Side chains at the interface of a RelE minibinder

The surface of the addiction module toxin RelE that this minibinder covers is part strand and part helix. It offers exposed backbone for hydrogen bonding, a patch of aromatic and aliphatic side chains, and a scattering of charges. The binder is a helical protein of 92 residues with an extended tail.

Target sequence: MYRVFRSEWYEKKLEKLDKSEQERIIKFEQSLKIEPYNGRPLGYKFFREKKFDGKRVIFLVYEEHQSVFLITITNKKAQQHEIDLIKSNLEVYKEELEKRIKEL

Starting binder: GVSPAEARSVLNDAQIAISGYRAAVKNGINRRAQRELGKLVRKIARAARRFKKRLGSRRLKRRLKRRIRAFRRVYERFFGGDPIEILQFREV

At the outset, the binder's first and third helices lie against a helical stretch of the target that includes H81, L85 and Y93. Its fourth helix sits by target W9, and its tail runs along the target strand from R3 to R6.

All structures and binding changes here are computed, and none has been measured at the bench. Each mutant makes one substitution in the template, meaning the best design up to that point.

1. One would expect I86M to bind the target more tightly than the starting design. In the binder's fourth helix, isoleucine rests against target W9, F69, I71 and Y93. Methionine keeps all but F69, while neighboring binder E85 gains a backbone hydrogen bond to target W9. A flexible, unbranched side chain may let this helix settle more comfortably on the hydrophobic patch. The mutant becomes the template.

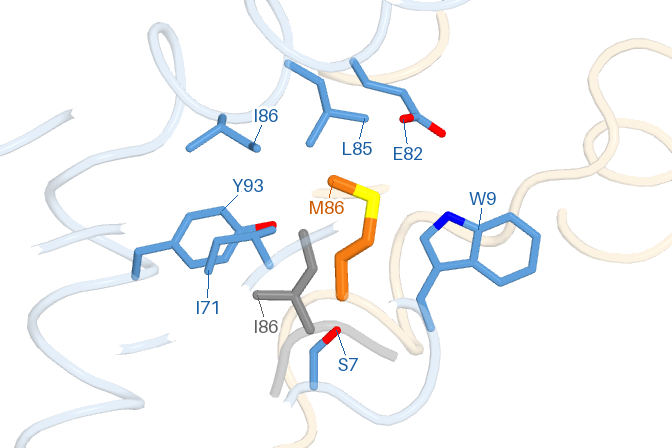
Binder I86M near target W9, I71, L85 and Y93, with the old side chain in gray, the new one in orange and target residues in blue. Each close-up shows one of several predicted models, with close polar atoms joined by dashes; the text follows the consensus of the predictions, so the two can differ.

2. E91D is predicted to be unfavorable for binding. The template's glutamate, in the tail, lies against target F5 and forms a salt bridge with target R3. Aspartate carries the same charge on a shorter side chain, but the mutant cannot be placed reliably on the target, so there are no new contacts to explain the decline. Glutamate stays.

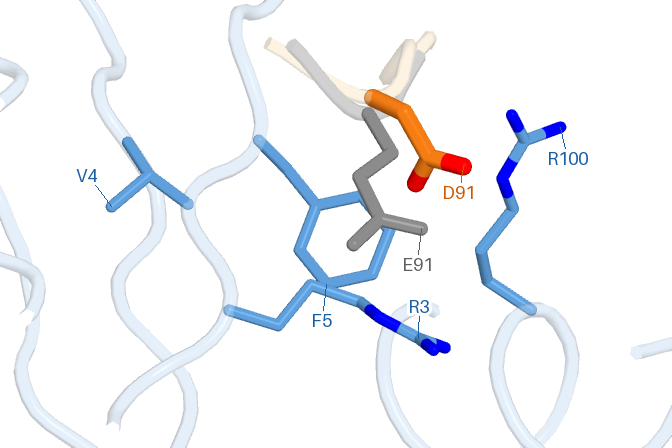
Binder E91D beside target R3, V4, F5 and R100.

3. Between E85P and the template, the predicted advantage goes to the template. Binder E85, in the fourth helix, makes backbone hydrogen bonds with target E8 and W9 and a salt bridge with target K12. Proline has neither a backbone NH nor a charge, and it can distort a helix. Any of these could matter, though the mutant's position is too uncertain to say which.

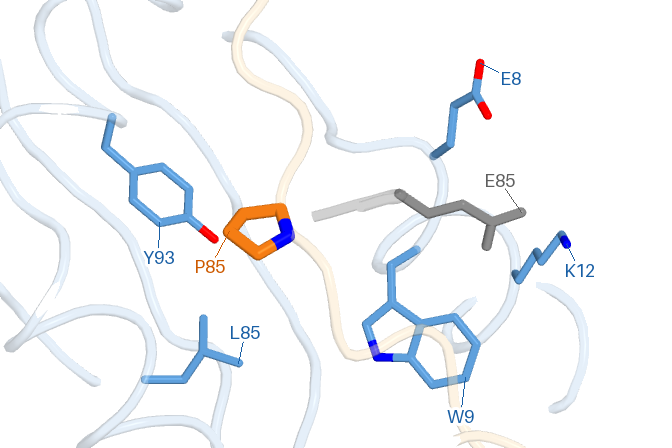
Binder E85P, laid onto the earlier design's pose, near target E8, W9 and K12.

4. With P83Y, computed affinity falls sharply. The proline sits at the start of the binder's fourth helix and touches target L85. Proline often suits the first turn of a helix, and a bulky tyrosine could unsettle that turn or crowd the interface. This remains a guess, since the mutant yields no trustworthy bound arrangement. The template keeps its proline.

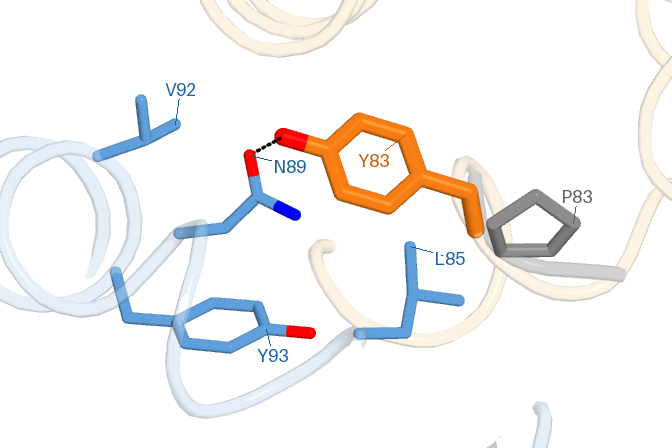
Binder P83Y with target L85, N89, V92 and Y93.

5. G81V is predicted to make a far better binder than the template. Glycine, in the loop before the fourth helix, only grazes target W9, whereas valine packs against it. The binder also shifts: its S19 meets target V92, its K26 pairs with target E91, and its I16 leaves target N89 and V92. Covering the tryptophan with a compact hydrophobic group plausibly helps, as may the new seating. Valine is carried forward.

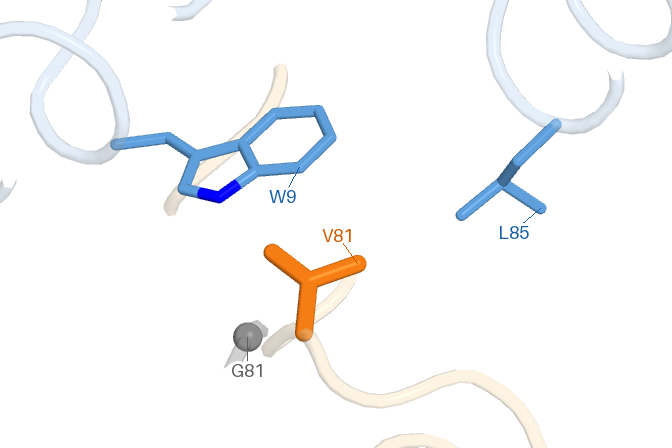
Binder G81V next to target W9 and L85.

6. Under E85K, modelled binding is severely impaired. Lysine still makes backbone hydrogen bonds to the target, at E8 and W9, but the salt bridge to target K12 gives way to neighboring positive charges. Although the substitution removes a like-charge pairing with target E8, complementing K12 appears to matter more. The template is unchanged.

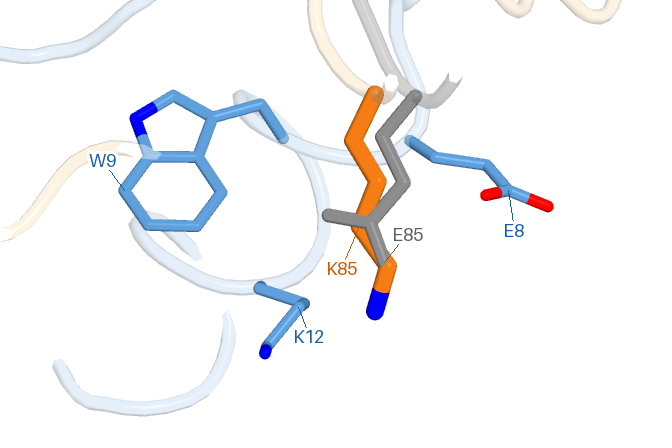
Binder E85K with target E8, W9 and K12.

7. A23L would be expected to bind more weakly than the template. Alanine in the binder's first helix just brushes target S88, N89 and V92, while leucine makes fuller contact with target E91 and V92. The added contact does not account for the loss, though a small side chain may let the helices approach more comfortably. Alanine is retained.

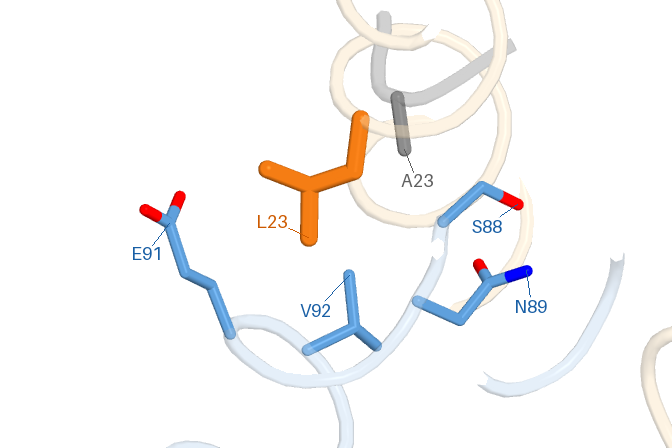
Binder A23L facing target S88, N89, E91 and V92.

8. The computed effect of V81Y is strongly unfavorable. Tyrosine keeps valine's contact with target W9 and also reaches target L85. Meanwhile, binder M86 gains target I71 but loses both L85 and its backbone hydrogen bond to target Y93, and binder S19 leaves target V92. The large ring seems to win its place at the expense of other residues, and valine stays.

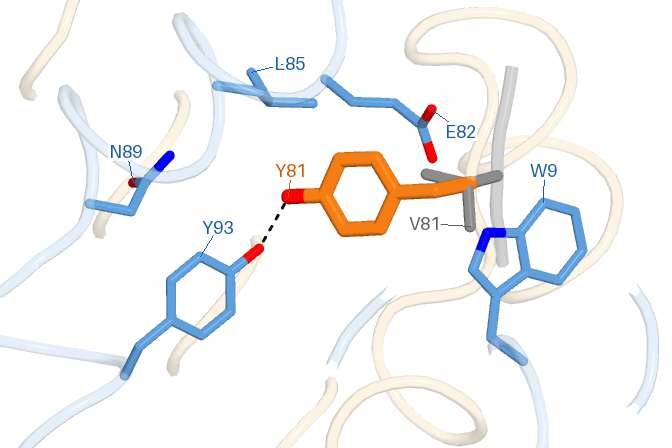
Binder V81Y among target W9, E82, L85 and Y93.

9. F89Y against the template is, by prediction, a wide win for the template. Phenylalanine in the binder's tail nestles among target F5, R6, S7, F69, I71, Y93 and L97. Tyrosine holds on to most of these but loses Y93 and L97. Its extra hydroxyl probably fits poorly in this largely nonpolar site, where it finds no hydrogen bond to offset burial.

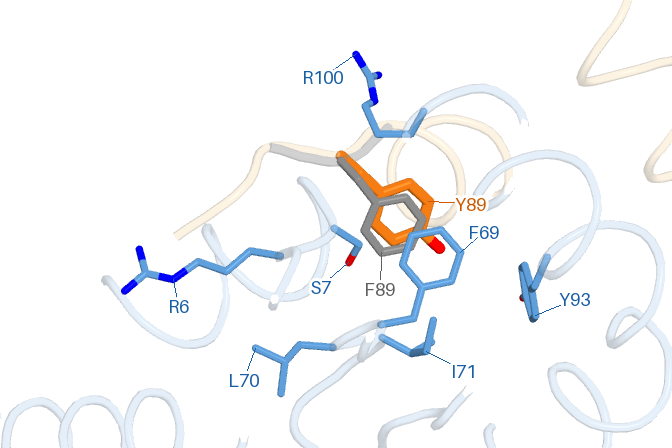
Binder F89Y near target R6, S7, F69, I71 and Y93.

10. Where F89A is made, predicted affinity climbs. Alanine gives up much of the ring's packing but still touches target F5 and F69. It now also lies against target E96 and R100, and its backbone hydrogen bonds to both. Removing the ring may let the tail adopt a more favorable path, even though binder Q88 loses its backbone hydrogen bond with target E8. This mutant is the new template.

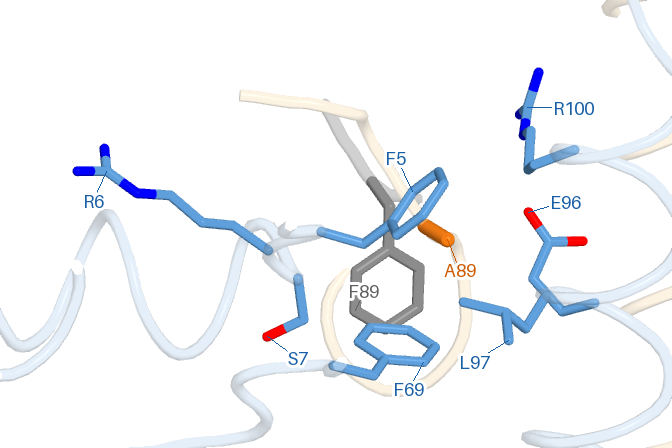
Binder F89A with target F5, F69, E96, L97 and R100.

11. M86T is predicted to be a much poorer binder than the template. Methionine here spans target W9 and L85, with a backbone hydrogen bond to target Y93. Threonine touches target W9, I71 and Y93 and hydrogen bonds to the tyrosine, but both it and binder F79 are out of contact with L85. Like the earlier isoleucine, threonine branches close to the backbone, which suggests that this position prefers methionine's reach and flexibility.

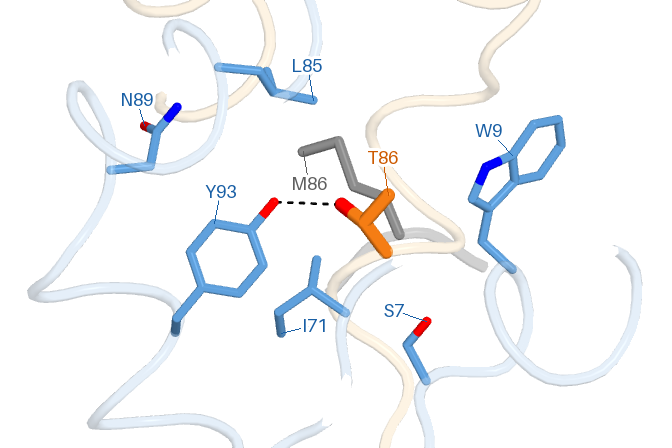
Binder M86T among target W9, I71, L85 and Y93.

12. Computed binding is greatly impaired under L87Q. Leucine in the fourth helix lies across target N89, V92 and Y93. Glutamine keeps V92 and Y93 but loses N89, and binder S19 also parts from target V92. A polar amide is probably a poor replacement for leucine against valine and an aromatic ring, so leucine remains.

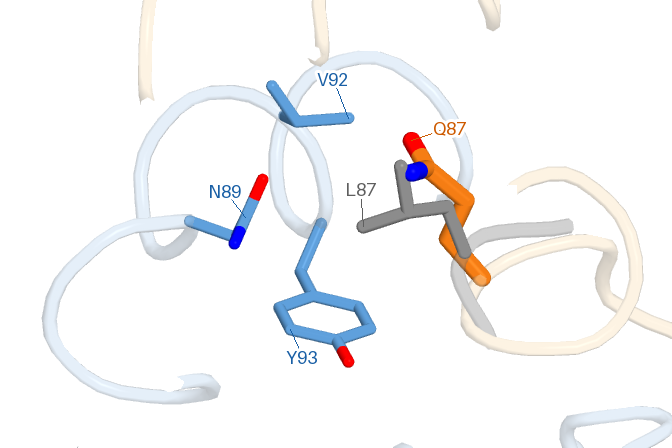
Binder L87Q facing target N89, V92 and Y93.

13. One would expect I16R to bind far more weakly than the template. Isoleucine in the first helix is only marginally in touch with target E96, and arginine forms a salt bridge with it. Elsewhere, binder M86 loses its hold on target L85 and Y93, and binder L87 loses target N89. The new charge pair may come at the cost of the fourth helix's fit, and it is not kept.

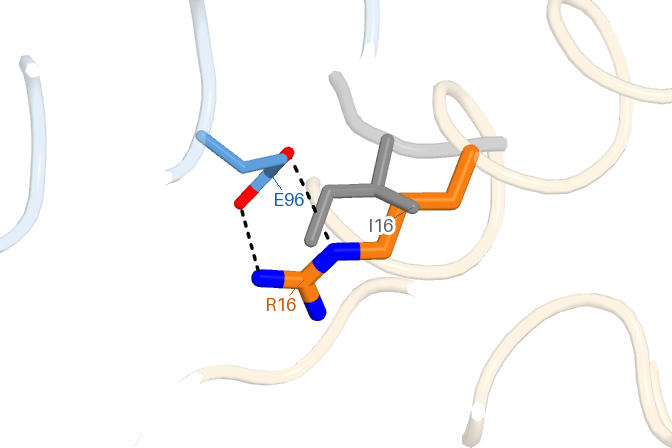
Binder I16R beside target E96.

14. V81L comes out as highly unfavorable in the prediction. Leucine maintains the contact with target W9 and extends to target H81 and E82. The binder shifts, making new contacts through its N12 and I16, while its S19 leaves target V92 and its N27 leaves target S88. Together with glycine and tyrosine, this points to a narrow size preference at binder position 81, best met by valine.

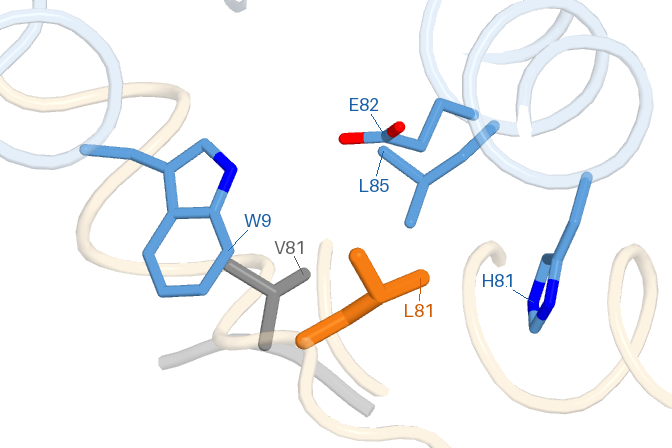
Binder V81L with target W9, H81, E82 and L85.

15. Comparing L87Y with the template gives a large predicted advantage to the template. Tyrosine touches target N89, V92 and Y93, just as leucine does, and adds a hydrogen bond to N89, so the contacts do not explain the drop. Since glutamine also fares badly, the site may prefer a wholly nonpolar side chain of moderate size.

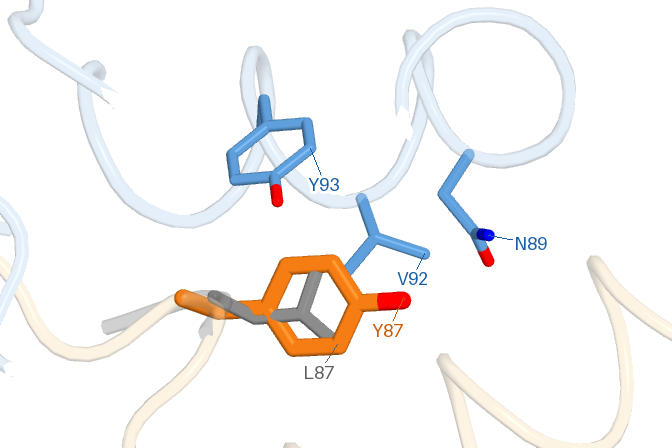
Binder L87Y alongside target N89, V92 and Y93.

16. With Q88Y, modelled affinity drops steeply. Glutamine at the start of the tail only skims the target, near residues including E8, E96 and R100. Tyrosine leans on target E8 and restores the backbone hydrogen bond there, but binder A89 no longer packs against target E96. The ring may draw the tail away from its preferred path. Glutamine is kept.

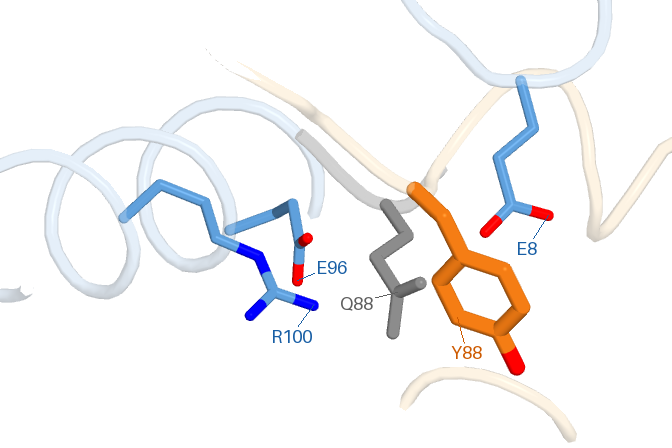
Binder Q88Y near target E8, E96 and R100.

17. F79L is expected to be a poorer binder than the template. Phenylalanine in the third helix rests on target L85, and its backbone hydrogen bonds to target H81. Leucine scarcely reaches H81, and the binder moves, trading the contacts of its S19 and N27 for others through its R8 and N12. The aromatic ring may help brace the binder in position, and it stays in the template.

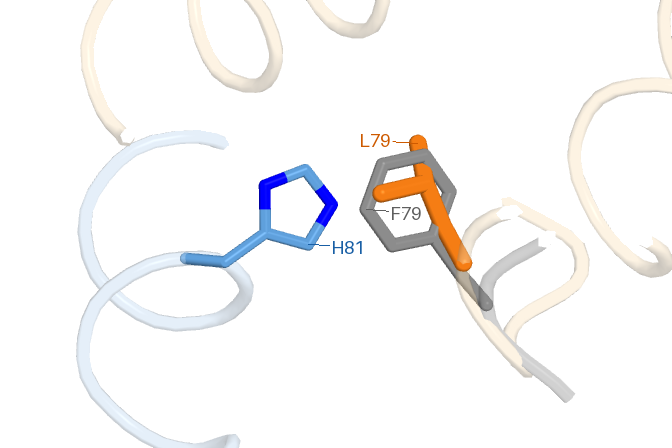
Binder F79L by target H81, with the old binder laid onto the new pose.

18. Predicted binding is essentially preserved under E85D. Aspartate retains glutamate's backbone hydrogen bonds to target E8 and W9, along with the salt bridge to target K12. Set beside proline and lysine, this suggests that negative charge and an available backbone matter more here than side chain length. With no clear gain, the template keeps glutamate.

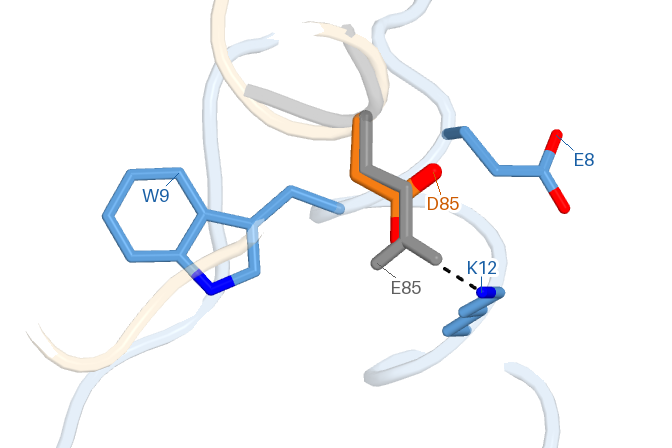
Binder E85D next to target E8, W9 and K12.

19. One would expect E91P to bind about as tightly as the template. Proline loses the salt bridge to target R3 but stays against target F5. The bridge therefore looks dispensable in this template, perhaps because proline suits the extended tail, and losing it would be a doubtful explanation for the earlier aspartate result. The substitution is not adopted.

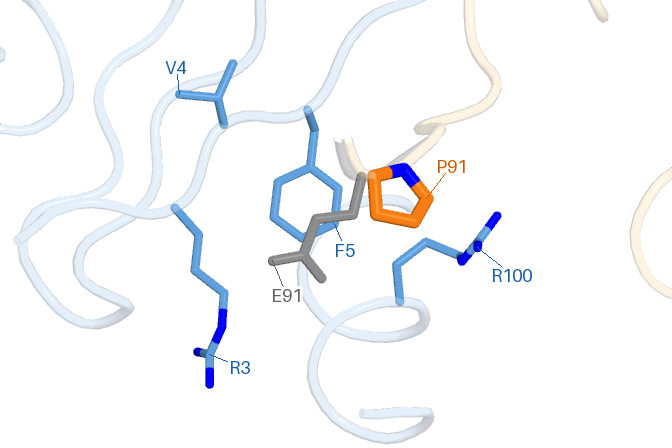
Binder E91P beside target R3, V4, F5 and R100.

The best design overall is mutant 10, which combines G81V, I86M and F89A. It is predicted to bind far better than the starting design, and its interface is modelled with confidence.

Final binder: GVSPAEARSVLNDAQIAISGYRAAVKNGINRRAQRELGKLVRKIARAARRFKKRLGSRRLKRRLKRRIRAFRRVYERFFGVDPIEMLQAREV

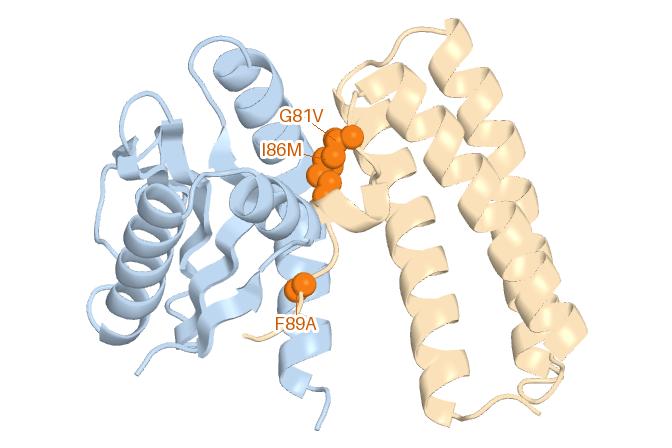
The whole final complex, with the target in pale blue, the binder in pale orange and the side chains that differ from the start as orange spheres.

What the predictions favor on RelE is, first, well-sized hydrophobic side chains over the patch formed by target W9, L85, V92 and Y93. On the binder, that means phenylalanine at 79, a compact valine at 81, a flexible methionine at 86 and leucine at 87. They disfavor leucine at 79, larger residues at 81, early branching at 86, and glutamine or tyrosine at 87.

Around that patch, they favor an acidic residue at binder position 85 to meet target K12, and a tail that engages the target through its backbone. Binder R90 and V92 pair with target R6 and V4, while binder A89 hydrogen bonds to target E96 and R100 and outperforms both aromatic residues tried there. Binder position 91 accepts glutamate or proline, although aspartate does worse in an earlier template.

The predictions also argue against lysine or proline at binder position 85, and against the bulkier replacements tried at 16, 23, 83 and 88. Several mutants add a salt bridge, a hydrogen bond or extra packing and still lose predicted affinity, so a new contact on this surface is best judged by what happens to the rest of the interface.